Q: The target is translation initiation factor IF-3 from Actinomycetota, possibly just one domain of it: MCKIMDYGKFKYEQDQKAREARKNQQQTVVKEQKFRPKISDNDYETKKGNVVRFLEKGSKVKVTIMFRGREQSRPELGFRLLERLADDVQEYGVVETRAKQDGRNMTMVLGPVRKGKK

The starting binder is a nanobody: EVQLVESGGGLVQPGGSLRLSCAASGRTFGLLNMAWYRQAPGKGRELVAGITRDGETNYADSVKGRFTISRDNAKNTLYLQMNSLRPEDTAVYYCAAVRISFPPEYFRNELLWKYWGQGTLVTVSS

Co-folded model of the target and the binder:
């Protein structure tokens, strides 16, 4: 006696796999937040707020410092801004990548802290 | 809020050895990139050695082959083993730390290091 697979059960299992895949992909979503090296305090606080929000939702954040003109010869401005941000958001995110300058952009990735709780 | 406390300094004869320790407070030690700096009387602070959170090291030319930087993440402690000490090694030695990683050529820029200890004095004299 041979049983043919139940299409309803097969479809349910496929739908469950799709929901789990979407959930897992959402966990790996990377948001981007751009900064200028000479950012104002008000604009900094706004963008930091976005970074915290993304981290709280479990997203990674690619932080991009955009240099212009003579700023390109002063990469320390970007590193200091990245350290300021990393320190300010340490309750929500950890540094995952080396700060790396590529042309006029400096980038670093923050990953959400693992709360390890319910 | 990282706190760093150095110890192990003292008076030693030329050719002698000392081991410096830097105890870091908190539970983030394994996420820190760290360095030893020193400041001789009347001079600016200079990099001695740096170590990333992944264990990659960088040394000043003046100490290569004589000094060894290391870290023990289980003890939240950074070390500097100083061998073959010379009078020109006399300085206050500082522990420094930062959360971001940046290319090693920037380790010599003291303005990039966020956290600093109060220092420990090493005197190398006959």
């Amino acid at each position: 006696m041979c049983k043919i697979m139940d299409y309803g059960k097969f479809k349910y299992e496929q739908d469950q796999k799709a929901r789990e895949a979407r959930k897992n992909q959402q966990q790996t979503v990377v948001k981007e937040q751009k900064f200028r090296p000479k950012i104002s305090d008000n604009d900094y606080e706004t963008k930091k707020g976005n970074v915290v929000r993304f981290l709280e939702k479990g997203s990674k954040v690619k932080v991009t410092i955009m240099f212009r003109g003579r700023e390109q010869s002063r990469p320390e401005l970007g590193f200091r801004l990245l350290e300021r941000l990393a320190d300010d958001v340490q309750e929500y995110g950890v540094v995952e990548t080396r700060a790396k300058q590529d042309g006029r952009n400096m980038t670093m990735v923050l990953g959400p802290v693992r709360k390890g709780k319910k | 809020e990282v706190q760093l406390v150095e110890s192990g300094g003292g008076l030693v004869q030329p050719g002698g050895s000392l081991r410096l320790s830097c105890a870091a407070s908190g539970r983030t030690f394994g996420l820190l990139n760290m360095a030893w700096y020193r400041q001789a009387p009347g001079k600016g602070r200079e990099l001695v050695a740096g170590i990333t959170r992944d264990g990659e090291t960088n040394y000043a030319d003046s100490v290569k082959g004589r000094f060894t930087i290391s870290r023990d993440n289980a003890k939240n402690t950074l070390y500097l083993q100083m061998n073959s000490l010379r009078p020109e090694d006399t300085a206050v030695y500082y522990c420094a730390a930062v959360r971001i990683s940046f290319p090693p050529e920037y380790f010599r820029n003291e303005l990039l290091w966020k956290y600093w200890g109060q220092g420990t004095l090493v005197t190398v004299s006959s």

How does it sit on the target?

A: Every structure and outcome here comes from computer prediction, not from measurement. Numbering is sequential along each chain, not by an antibody scheme.

The binder's CDR3 loop lies against a target helix. Its Ile100 nestles among target Phe79, Leu82, Glu83 and Met108, and its Phe102, Pro103, Tyr106 and Leu112 also meet target Phe79. Salt bridges join binder Arg99 to target Asp87 and binder Glu56, in CDR2, to target Arg98. Each mutant is compared with the parent sequence, meaning the best design so far.

Q: What does Y106F/L112V do?

A: Binder Tyr106 rests on target Pro75 and Phe79, and binder Leu112 on target Glu76, Phe79 and Arg80. Computed binding is about the same, so the parent sequence stays. Phe106 keeps the ring's contacts, suggesting the hydroxyl is dispensable. Val112 loses target Arg80, while binder Leu111 picks up target Glu76.

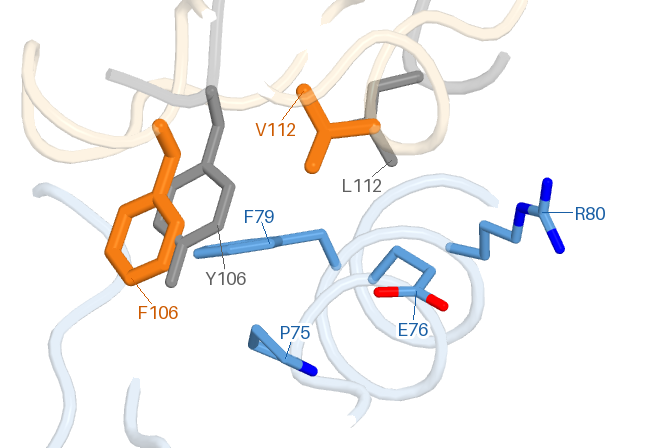
Y106F and L112V beside target Pro75, Glu76, Phe79 and Arg80, with old side chains gray, new ones orange and target residues blue. Here and below, any dashes link polar atoms that lie close in one sampled model; some don't hold up in repeat predictions, and the text doesn't count them.

Q: And R99Y/S101A/F102L?

A: Besides its salt bridge, binder Arg99 hydrogen-bonds to target Glu83 and Gln90. Binder Ser101 touches target Arg98 and bonds backbone to backbone with target Ala99, and binder Phe102 meets target Phe79. The mutant ranks far worse and cannot be placed reliably. Losing the salt bridge may contribute, but the three changes are not separated.

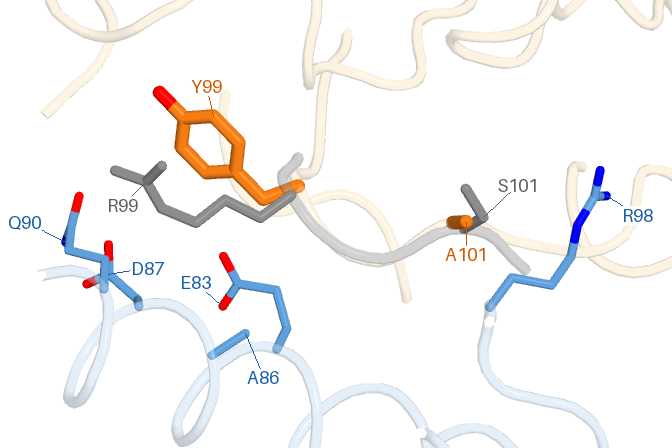
R99Y and S101A with target Glu83, Asp87, Gln90 and Arg98.

Q: What about S101E/L112A?

A: Binder Ser101 lies against target Arg98, and binder Leu112 spans target Glu76, Phe79 and Arg80. This mutant is predicted to bind better and becomes the parent sequence. Glu101 keeps the backbone bond and adds a salt bridge to target Arg98, a plausible source of the gain. Ala112 touches only target Phe79, and binder Asn109 gains a hydrogen bond to target Glu76. Meanwhile, binder Arg53 loses its bond to the backbone of target Val95.

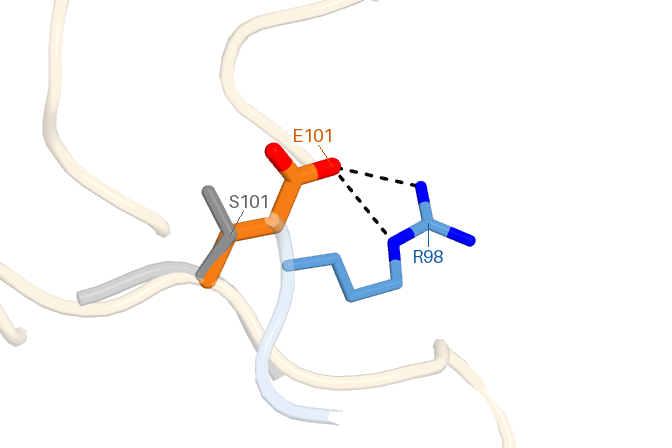
S101E beside target Arg98.

Q: How does E101Q/Y106Q/A112N fare?

A: Binder Glu101 pairs with target Arg98, while binder Tyr106 and Ala112 both touch target Phe79. Computed binding goes down, with no dependable structure to inspect. Removing a charge and putting polar amides against a hydrophobic patch could each be costly.

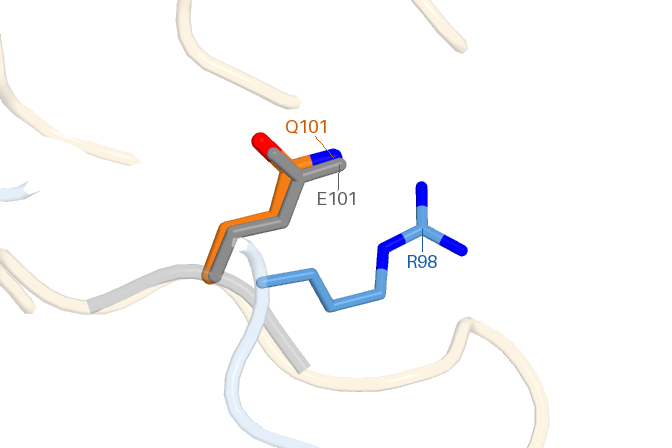
E101Q beside target Arg98.

Q: What happens with R99G/N109D/A112F?

A: Binder Arg99 bridges to target Asp87, binder Asn109 bonds to target Glu76, and binder Ala112 touches target Phe79. This is a far poorer predicted binder, and its placement is uncertain. Glycine cannot form the bridge, aspartate may repel target Glu76, and phenylalanine may crowd its neighbours.

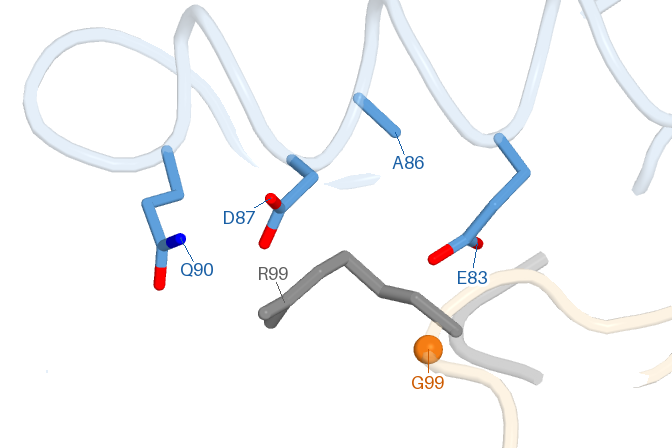
R99G with target Glu83, Ala86, Asp87 and Gln90.

Q: And R53F/R99F?

A: Binder Arg53 only grazes target Val95 and Glu96, whereas binder Arg99 engages target Glu83, Ala86 and Asp87. The mutant ranks far worse, leaving no trustworthy contacts to read. Position 99 is the likelier cause, since it has more to lose and an uncharged ring cannot replace a salt bridge.

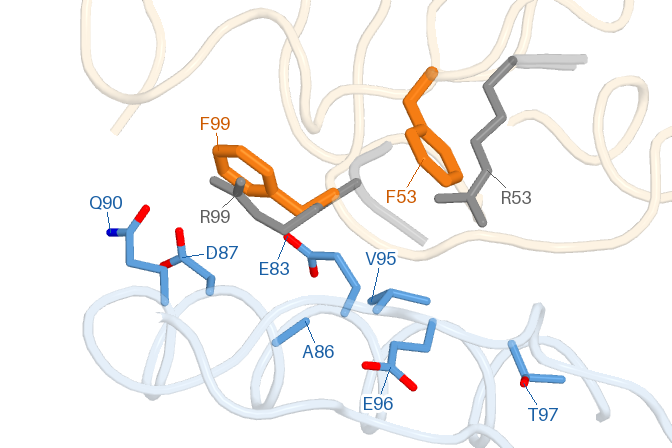
R53F and R99F with target Glu83, Asp87, Val95 and Glu96.

Q: What does F102I/L111Y do?

A: Binder Phe102 leans on target Phe79, and binder Leu111 on target Glu76 and Arg80. The mutant is predicted to bind worse. Ile102 still reaches target Phe79, and Tyr111 keeps a backbone hydrogen bond with target Arg80 but no longer packs against it. That loss, or giving up a contact between aromatic rings, might explain the decline.

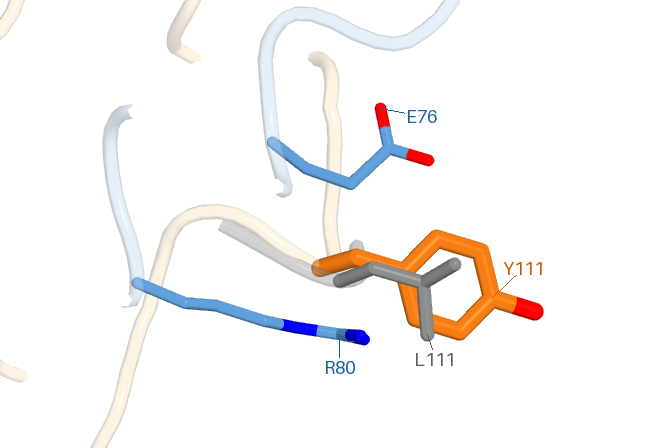
L111Y with target Glu76 and Arg80.

Q: How about R99H/E101Y?

A: Binder Arg99 and Glu101 pair with target Asp87 and Arg98, respectively. Computed binding drops sharply, and no clear binding arrangement emerges. Histidine is mostly neutral and tyrosine is uncharged, so both salt bridges are probably forfeited.

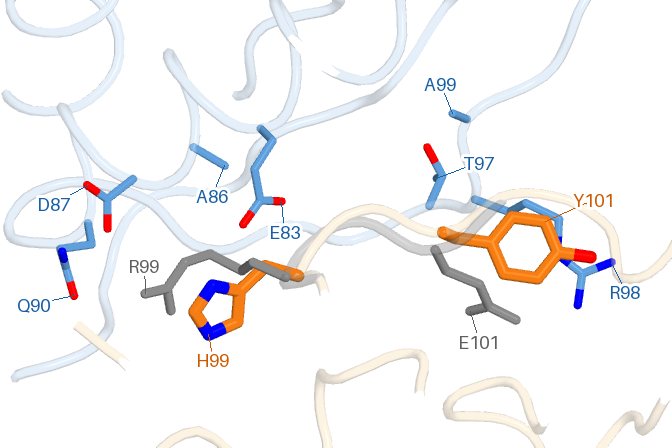
R99H and E101Y laid onto the parent sequence's pose, with target Glu83, Asp87, Arg98 and Ala99.

Q: And E101D/E105R?

A: Binder Glu101 bridges to target Arg98, while binder Glu105 has no consistent target contact. This mutant ranks far better and becomes the parent sequence. Asp101 keeps the same contacts, Arg105 finds no regular partner, and binder Arg99 adds packing against target Glu83. The shorter acid may hold the bridge with less flexibility, or the charge reversal may suit the acidic target helix. The contacts alone do not explain so large a gain.

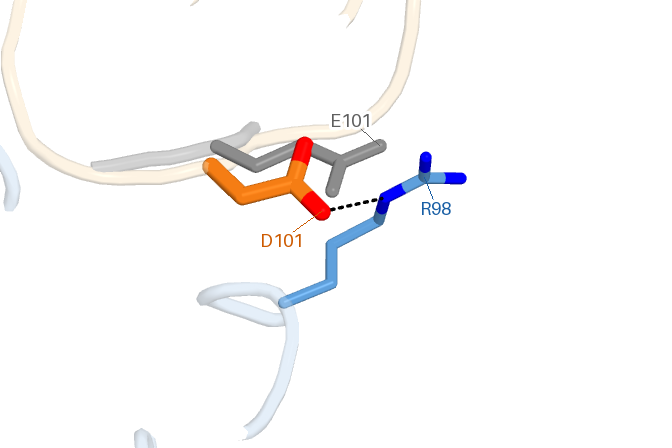
E101D beside target Arg98.

Q: What comes of P103D/Y106F/W113Y?

A: Binder Pro103 now touches target Arg98, binder Tyr106 covers target Pro75 and Phe79, and binder Trp113 has no lasting target contact. The mutant is predicted to bind far worse, with its position unresolved. Since Y106F is tolerated alongside L112V, suspicion falls on losing the proline or tryptophan, either of which may support the loop's shape.

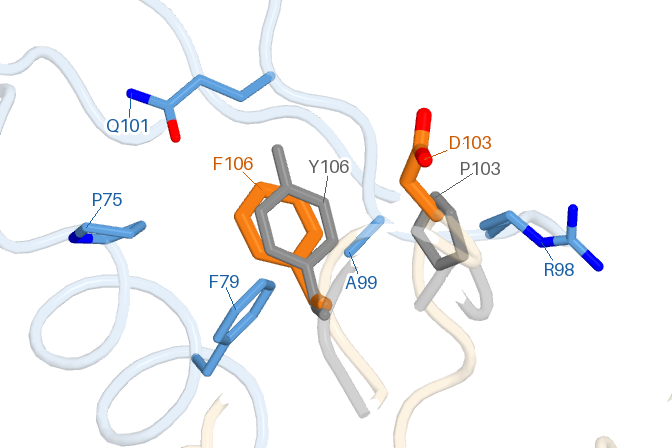
P103D and Y106F with target Pro75, Phe79 and Arg98.

Q: What about Y106F/L111E?

A: Binder Tyr106 sits on target Pro75 and Phe79, while binder Leu111 touches target Glu76 and has a backbone bond with target Arg80. The mutant ranks worse. Phe106 preserves the ring contacts. Glu111 gains a salt bridge to target Arg74, but loses the backbone bond and lies close to negatively charged target Glu76. Those costs may outweigh the new bridge.

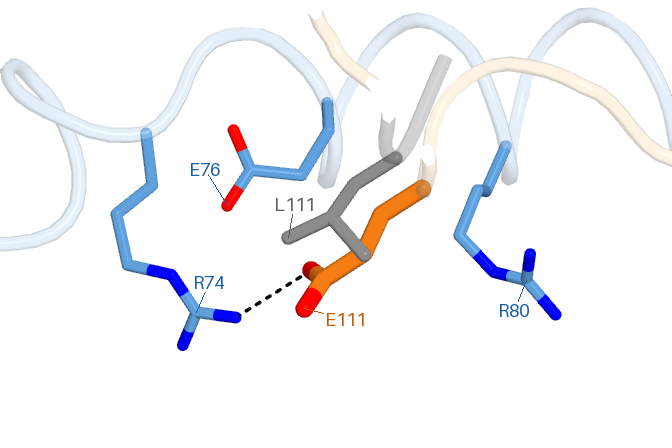
L111E with target Arg74, Glu76 and Arg80.

Q: And D101Y/L111E?

A: Binder Asp101 holds target Arg98 and Ala99, and binder Leu111 contacts target Glu76 and Arg80. Computed binding falls steeply, and the complex is too uncertain to describe. The previous mutant also carries L111E and suffers less, which suggests an added cost from replacing the small acid with a bulky ring.

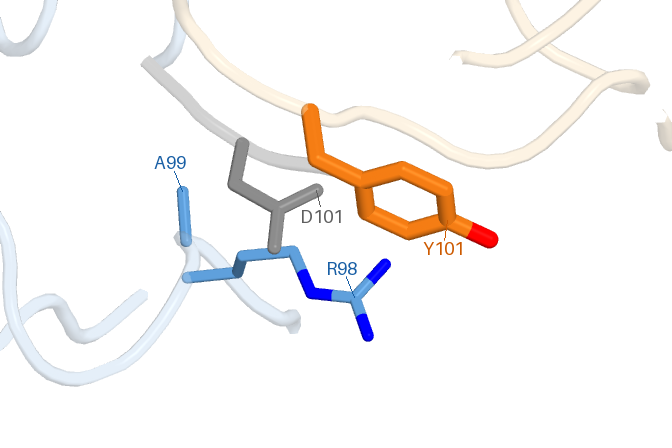
D101Y with target Arg98 and Ala99.

Q: How does F29S/Y106F/K114R fare?

A: Binder Phe29, in CDR1, makes no regular target contact. Binder Tyr106 meets target Pro75 and Phe79, and binder Lys114 lies against target Glu83. This is a better predicted binder and becomes the parent sequence. Phe106 and Arg114 keep those partners, and Ser29 still has none. Nearby, however, binder Arg27 now hydrogen-bonds to target Gln90, and binder Leu32 touches target Val95. The smaller serine may let CDR1 settle against the target, though no single change can be credited.

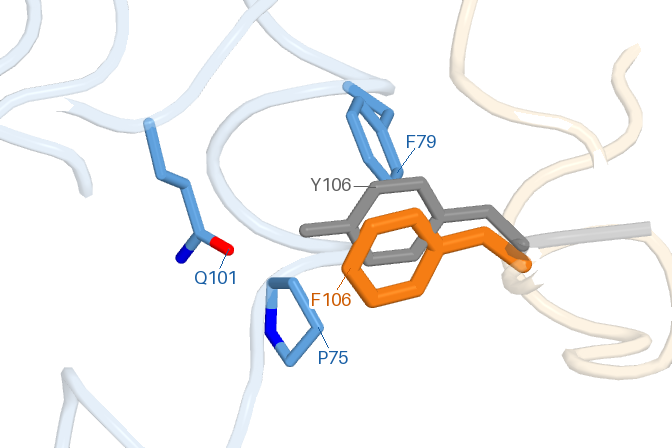
Y106F with target Pro75, Phe79 and Gln101.

Q: What does N58D/D101E do?

A: Binder Asn58, in CDR2, has no consistent target contact, and binder Asp101 pairs with target Arg98. The mutant ranks far worse. Glu101 retains the bridge, but binder Ile100 loses its backbone hydrogen bond to target Glu83. The longer acid may shift the loop, which would fit the gain with E101D/E105R, although the new charge at position 58 could also matter.

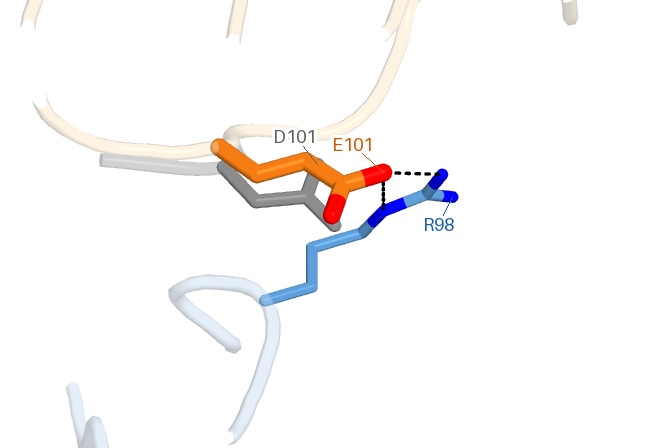
D101E beside target Arg98.

Q: And R99N/P103D?

A: Binder Arg99 contacts target Glu83 and bridges to target Asp87, while binder Pro103 rests on target Arg98. Computed binding goes down greatly. Asn99 keeps target Glu83 but loses target Asp87, Asp103 only brushes target Arg98 and Ala99, and binder Ile100 loses its backbone bond. The missing bridge and a less well-held loop are both plausible causes.

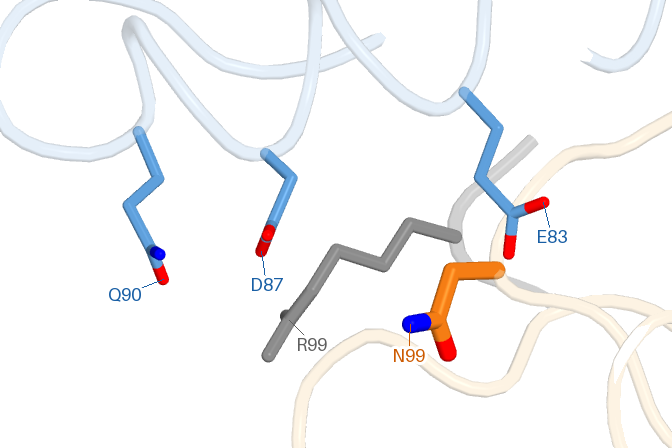
R99N with target Glu83, Asp87 and Gln90.

Q: Which design ranks best overall?

A: The one carrying F29S/S101D/E105R/Y106F/L112A/K114R, which is predicted to bind far better than the start and has a confidently modelled interface: EVQLVESGGGLVQPGGSLRLSCAASGRTSGLLNMAWYRQAPGKGRELVAGITRDGETNYADSVKGRFTISRDNAKNTLYLQMNSLRPEDTAVYYCAAVRIDFPPRFFRNELAWRYWGQGTLVTVSS

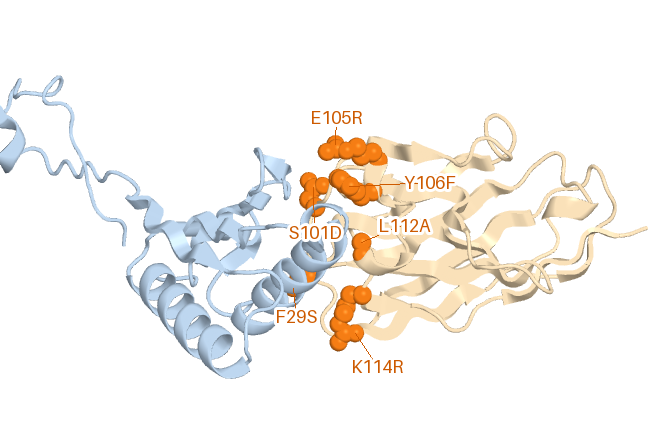
The whole final complex, with the target pale blue, the binder pale orange and side chains that differ from the start as orange spheres.

Q: So what does this target want from a binder?

A: The predictions favor a hydrophobic centre flanked by complementary charges. Binder Ile100, Phe102, Phe106 and Ala112 gather around target Phe79, and either phenylalanine or tyrosine serves at position 106.

On one side, they favor arginine at binder position 99, facing target Asp87. Every mutant replacing it ranks far worse, though each carries other changes too. On the other side, they favor an acid at binder position 101, apparently aspartate over glutamate, joining binder Glu56 at target Arg98. Binder Arg27, Leu32, Asn109, Leu111 and Arg114 supply contacts around the edge.

The predictions argue against removing the charge at binder position 99 or 101, placing an acid beside target Glu76, or swapping binder Pro103 for aspartate. Because the changes always come in groups, each of these preferences remains an inference.